Variants of a minibinder against the Bacillus subtilis putative pre-16S rRNA nuclease

The starting design was a 68-residue, three-helix minibinder that sat against a mostly helical face of the putative pre-16S rRNA nuclease from Bacillus subtilis. All structures and binding effects here were computed from predicted models of the interface, not measured.

Target sequence: MRILGLDLGTKTLGVALSDEMGWTAQGIETIKINEAEGDYGLSRLSELIKDYTIDKIVLGFPKNMNGTVGPRGEASQTFAKVLETTYNVPVVLWDERLTTMAAEKMLIAADVSRQKRKKVIDKMAAVMILQGYLDSLN

Starting binder sequence: SWEIRFRIARNIVLSSDSQELKAELYRIEAEFKDLDARGPNDPDAIAEKARIGNGFADKALDYVKENQ

The two are predicted to dock like this:
Amino acid sequence: MRILGLDLGTKTLGVALSDEMGWTAQGIETIKINEAEGDYGLSRLSELIKDYTIDKIVLGFPKNMNGTVGPRGEASQTFAKVLETTYNVPVVLWDERLTTMAAEKMLIAADVSRQKRKKVIDKMAAVMILQGYLDSLN
Amino acid sequence: SWEIRFRIARNIVLSSDSQELKAELYRIEAEFKDLDARGPNDPDAIAEKARIGNGFADKALDYVKENQ
């Protein structure tokens, strides 16, 4: 049984999946979506996970740096309800602000350009969310 | 701290296509379990984990620079 990690953006849905033991996340795919048109990529997501039993979904929870919930956080809360209804599993909202800040600082210290830093962080966002949750269980 | 650097490096590698770095990560995590078995507060084991973790973090950063 596996845990699914999701990173909801306006144009993409990042997908990560745990191993069977729930210890390690792996990045699976970045699905192209259109949030403004109500397309969250659920048809493709269902195809990606059809051969697995999903126990739980961990969804990124983007808050403002002062801890308040802005429009992106509200979108994630709404999407969490859609996921619960669609897949009939618990959905955990996971705040990744400190992990993202730490990743940015590490990449800056290594002289990685701003454009490259954004690409790396975007690519690993679903893994950061899911792995952060998995690490919290141990 | 090296622990934060290592966790970020792990996330970089787990989101990458590099099977070589993923294999190294799995070996490192097994090695950390062996070191923890000596007593998780053993100063020599802690120092060895820090050396290994920072070395892996450096490799992950080199990978980012070379493949970006």

Helix 1 laid R5, I8, N11, I12 and S15 across a nonpolar patch made of target A102, A103, M106, M124, V127 and M128, while its R10 formed a salt bridge with target D135. On helix 2, K22 and Y26 hydrogen bonded to Q26 in a target strand. Helix 3 set L61, V64 and K65 against target M106, A110, V112 and V120, and the binder's terminal Q68 rested on target K116. Each mutant was built on the baseline, meaning the best design up to that point, and compared with it.

Swapping W to Y at position 2 and R to K at position 27 left the predicted hold on the target as it was. Neither position made steady contact with the target before or after, which probably explains the tie. The starting design remained the baseline.

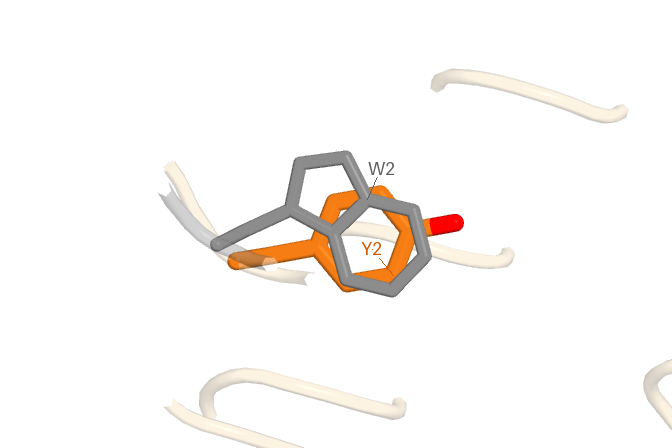
W to Y at position 2, with the old side chain gray and the new one orange; target residues, blue in the close-ups, are too distant to appear here. The close-ups each come from a single predicted structure, whose polar contacts are dashed; only those that persist from model to model count as bonds in the text.

The binder with I to M at position 12 was predicted to match the baseline. I12 touched target M124, and the longer methionine also reached M106 and L107. Meanwhile, the salt bridge to target D135 passed from binder R10 to R7, and R5 left target M106. The wider reach brought no net benefit and was not kept.

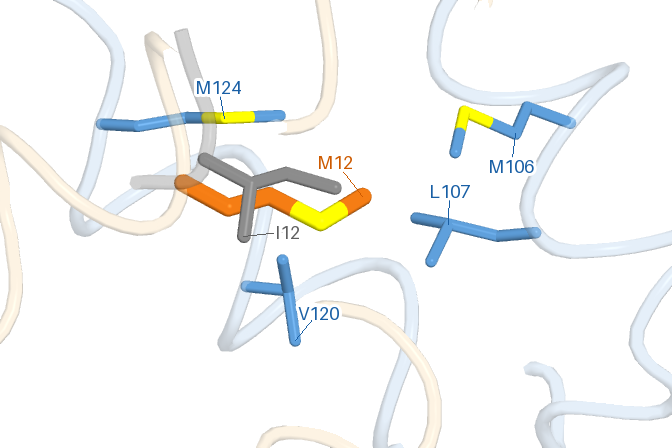
I to M at position 12, with target M106, L107, V120 and M124.

With K to I at position 33, the binder was expected to bind just as before. Neither side chain at this helix 2 position engaged the target steadily, so losing the charge apparently mattered little. The swap was dropped.

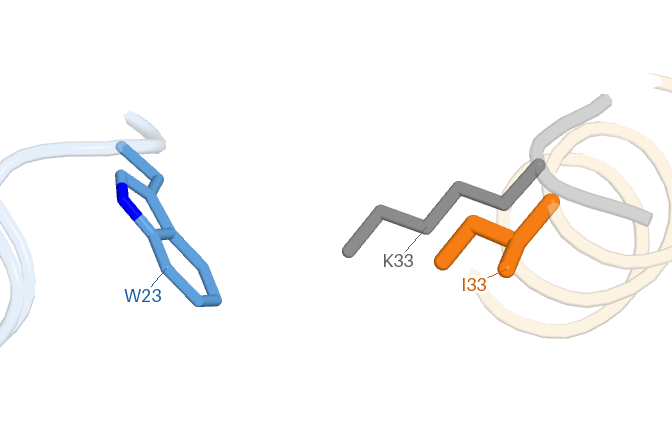
K to I at position 33, with target W23.

Swapping R to Q at position 10, V to L at position 64 and K to V at position 65 left the predicted hold far looser. The mutant could not be placed reliably on the target and was discarded. Glutamine lacks the charge that paired R10 with target D135, leucine may have crowded the site beside target V112 and V120, and valine cannot make lysine's side-chain hydrogen bond to the target A110 backbone. Any of these could have contributed.

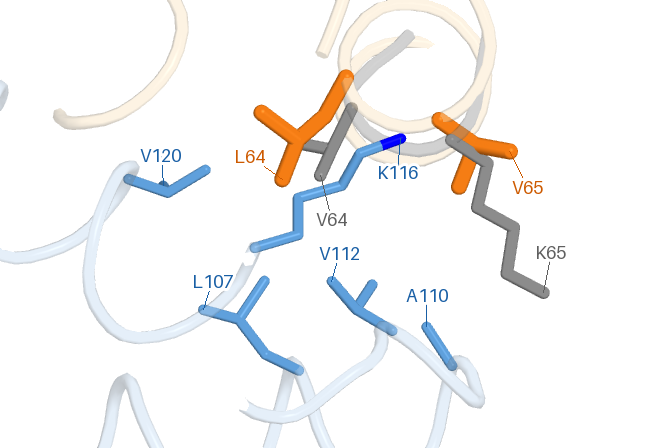
V to L at position 64 and K to V at position 65, with target A110, V112 and V120.

The binder with I to L at position 8, S to Y at position 15 and K to N at position 22 was predicted to underperform the baseline by a wide margin. Its pose was uncertain, and it was set aside. The small S15 had fitted against target M124 and V127, where a tyrosine ring may have lacked room. Reshaping I8 or shortening K22, the partner of target Q26, could also have hurt.

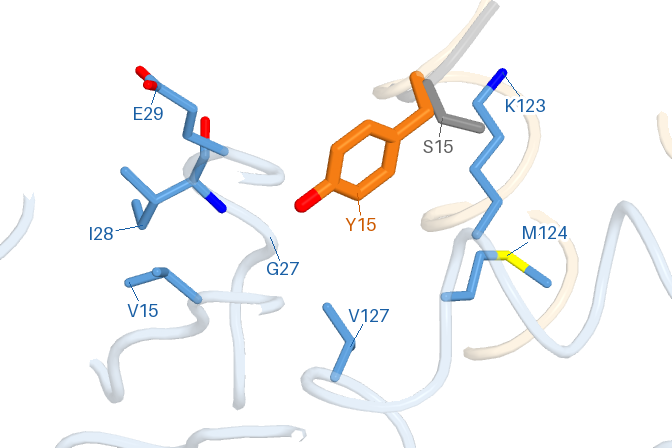
S to Y at position 15, with the old binder laid onto the new pose, near target G27, K123, M124 and V127.

With R to F at position 5 and S to L at position 15, the binder was expected to bind far less avidly. No dependable pose emerged, and neither swap was kept. A second large loss with a bulky residue at position 15 suggested crowding there, although replacing flexible R5 with a rigid ring beside target M106 could not be ruled out as the cause.

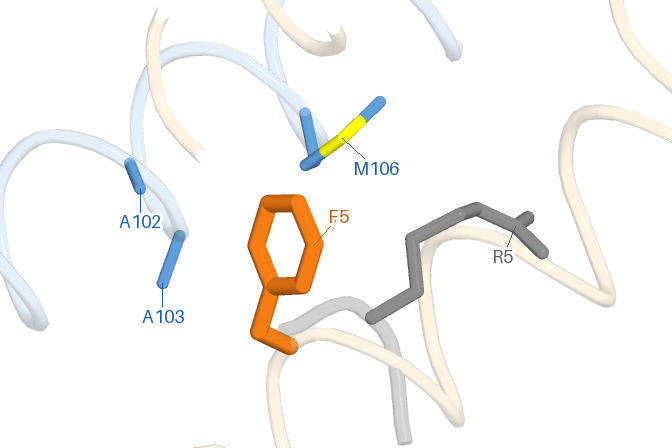
R to F at position 5, with target A102, A103 and M106.

Swapping I to V at position 8 and S to A at position 15 left the modelled hold unchanged. Valine still covered target A102, A103 and M106, and alanine still met target M124 and V127. This suggested that small size mattered more than the hydroxyl at position 15. The baseline stood.

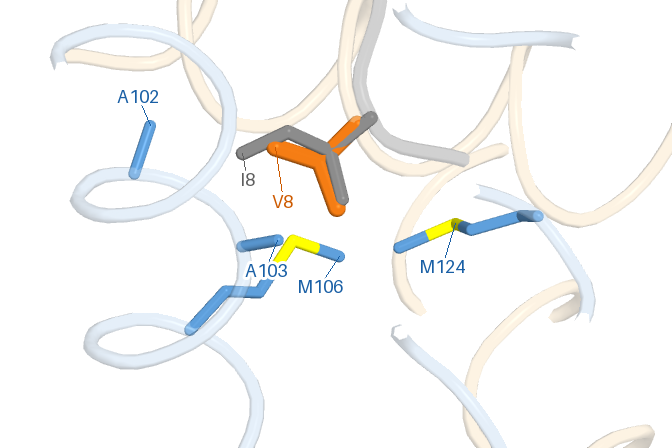
I to V at position 8, with target A102, A103, M106 and M124.

The binder with L to M at position 61 was predicted to underperform the baseline. Methionine kept leucine's contacts with target M106 and A110 and added L107, but binder V64 lost target V120, N11 lost target M128, and K22 lost its bond to target Q26. Branched leucine may have seated helix 3 better than the longer, more flexible chain, and it was retained.

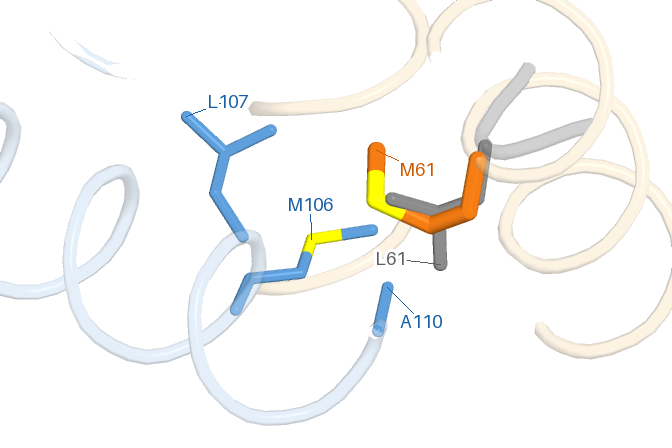
L to M at position 61, with target M106, L107 and A110.

With R to M at position 5 and K to R at position 22, the binder was expected to bind much as before. Methionine lay against target M106 as arginine had, suggesting that this contact needed no charge. R22 only grazed target Q26, where lysine had made a hydrogen bond. Neither swap was carried forward.

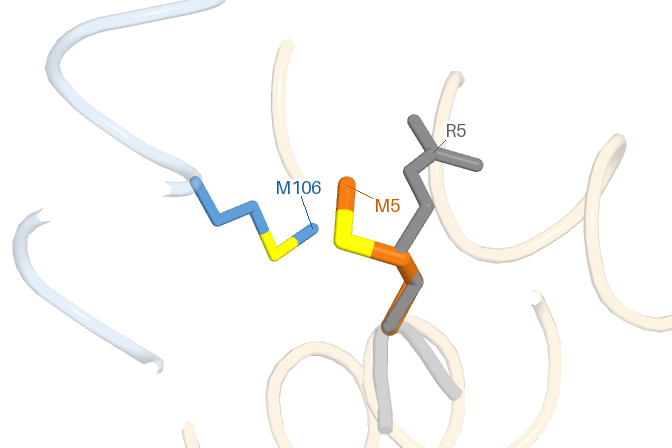
R to M at position 5, with target M106.

Swapping N to D at position 11 made the predicted hold tighter. Aspartate, nearly the same size as asparagine, kept the helix 1 contacts with target V127 and M128 and added Q131. That extra contact may have helped. No salt bridge appeared, so the role of the new charge was unclear. This mutant became the baseline.

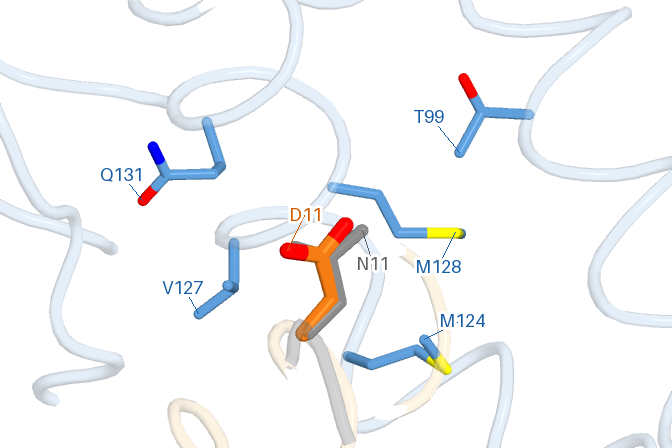
N to D at position 11, with target V127, M128 and Q131.

The binder with S to A at position 15 and A to V at position 45 was computed to match the new baseline. Alanine again stood in for serine against target M124 and V127, while position 45 on helix 3 had no steady target partner either way. The pair was not kept.

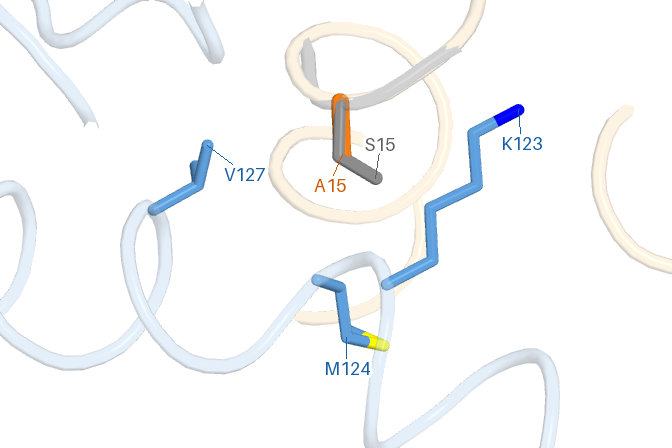
S to A at position 15, with target K123, M124 and V127.

With I to D at position 8 and Q to Y at position 68, the binder was expected to bind far less avidly. It had no trustworthy pose and was dropped. Burying a charge where I8 had covered nonpolar target A102, A103 and M106 was a plausible cause, but its effect was not separated from that of replacing Q68 beside target K116.

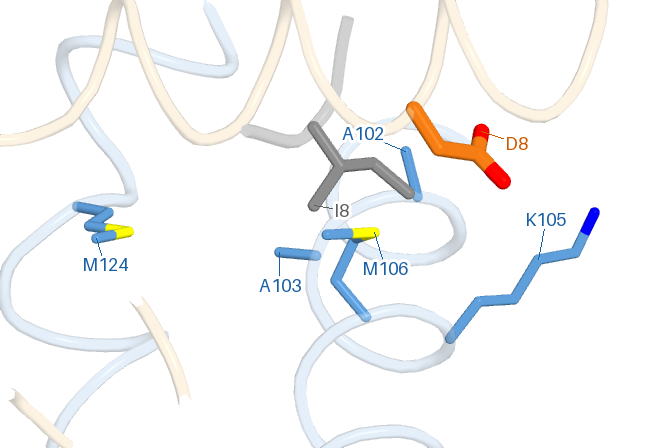
I to D at position 8, with target A102, A103, K105 and M106.

Swapping D to Y at position 11 and S to E at position 16 left the predicted hold about the same. Tyrosine kept aspartate's target partners, including Q131, and added T99. In the loop after helix 1, E16 formed a salt bridge with target K123, which serine had only brushed. Position 11 thus seemed to have room for a ring, though the two swaps may have offset each other. The baseline was unchanged.

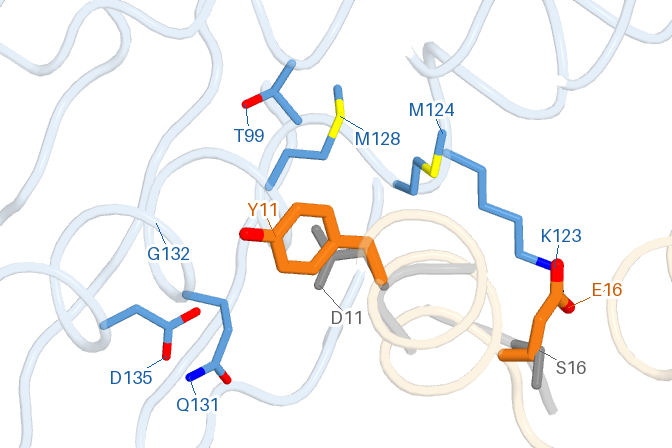
D to Y at position 11 and S to E at position 16, with target T99, K123, M128 and Q131.

The binder with I to V at position 8, D to E at position 17 and A to V at position 45 was predicted to match the baseline. V8 preserved isoleucine's contacts, and V45 stayed off the interface. The longer E17 formed a salt bridge from the loop to target K123, which aspartate had scarcely reached. Binder L14, K65 and Q68 lost their respective contacts with target V127, V112 and K116. This mutant was set aside.

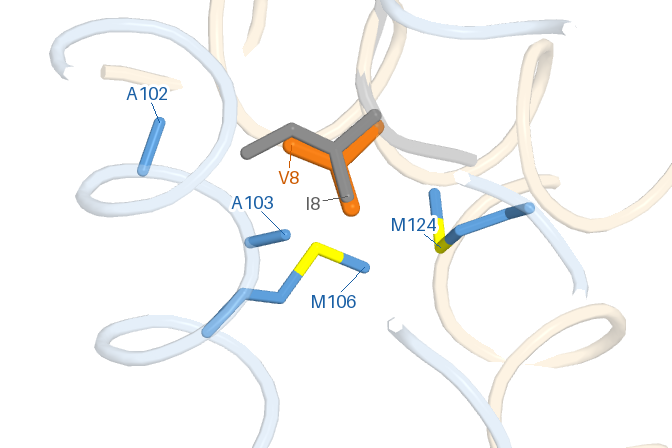
I to V at position 8, with target A102, A103, M106 and M124.

With A to V at position 45 and Q to M at position 68, the binder was expected to bind slightly more avidly. Whereas Q68 had rested on target K116, M68 lay against target K119, V120 and K123, with a backbone hydrogen bond to K119. Methionine suits a surface of valine and lysine hydrocarbon stems. Since V45 made no steady contact, M68 was the likelier contributor, but it was not tested alone. Both swaps entered the baseline.

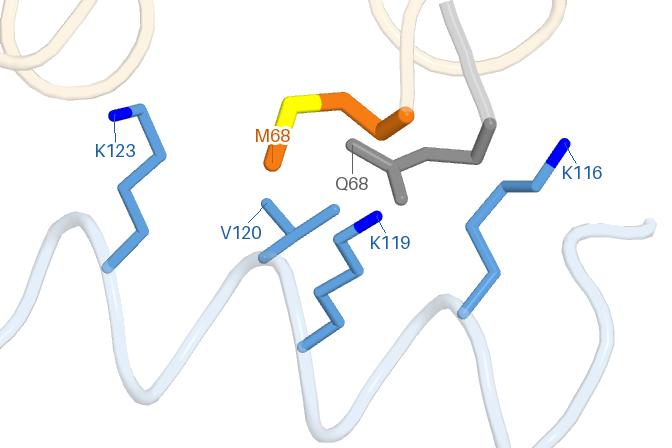
Q to M at position 68, with target K116, K119, V120 and K123.

Swapping A to G at position 9, D to E at position 17 and E to L at position 29 made the predicted hold tighter. G9, like alanine, only skimmed target M106, and E17 again paired with target K123. On helix 2, L29 came just within reach of target T24, while binder Y26 settled against T24 and hydrogen bonded to it. The same salt bridge had appeared earlier without a net gain, so no single swap could be credited. All three were carried forward.

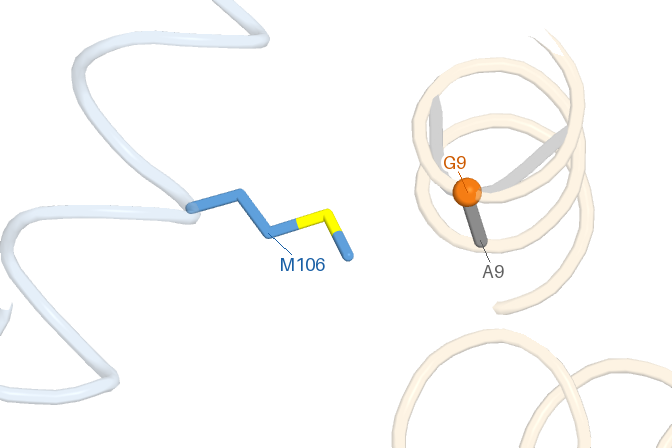
A to G at position 9, with target M106.

The binder with L to Q at position 14 and K to W at position 65 was predicted to match that baseline. Q14 kept leucine's backbone bond with target G27 and gained a hydrogen bond to target T24, but lost target V127. W65 gave up target A110 and V112, retaining only a backbone bond to target K116. Binder Y26 gained a bond to target D19, so gains and losses may have balanced. Neither swap was kept.

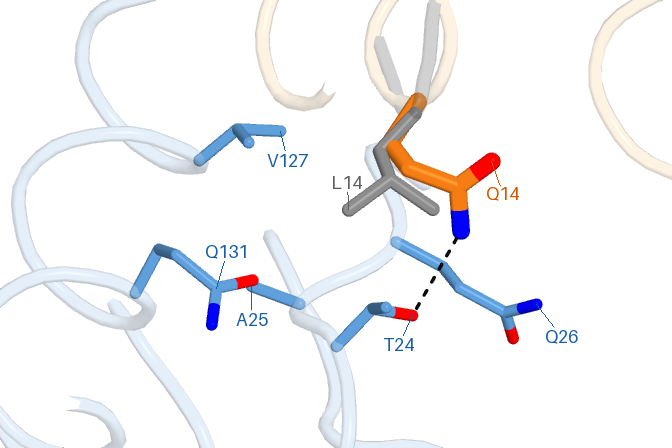
L to Q at position 14, with target T24, Q26, V127 and Q131.

The best design overall was predicted to bind far better than the start. It carried A to G at position 9, N to D at position 11, D to E at position 17, E to L at position 29, A to V at position 45 and Q to M at position 68.

Final binder sequence: SWEIRFRIGRDIVLSSESQELKAELYRILAEFKDLDARGPNDPDVIAEKARIGNGFADKALDYVKENM

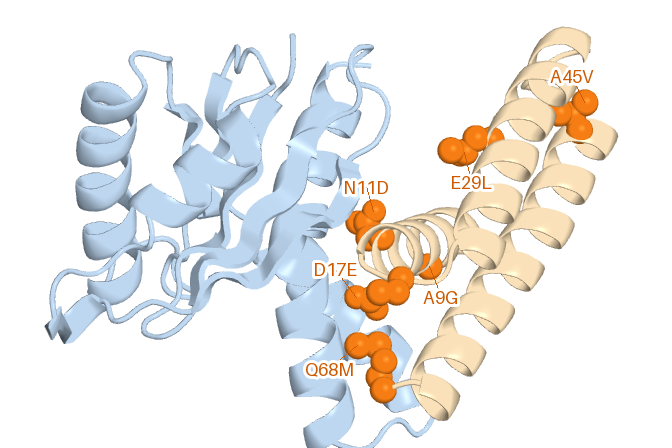
The final complex, with the target pale blue, the binder pale orange and the side chains that differ from the start as orange spheres.

Against this target, the predictions favored a helix 1 that fitted the nonpolar patch closely: isoleucine or valine at position 8, isoleucine or methionine at 12, and a small serine or alanine at 15. Aspartate at 11, reaching target Q131, was the one improvement traced to a single swap. On helix 3, leucine was preferred to methionine at 61.

Around that core, the favored design paired R10 with target D135 and E17 with target K123, bonded Y26 to target T24 and Q26, and laid V64 and M68 against target V120, though their separate contributions were not established. The predictions argued against bulk at position 15, a charge at 8, and replacing R10, V64 and K65 together, with each warning resting on mutants that carried more than one swap.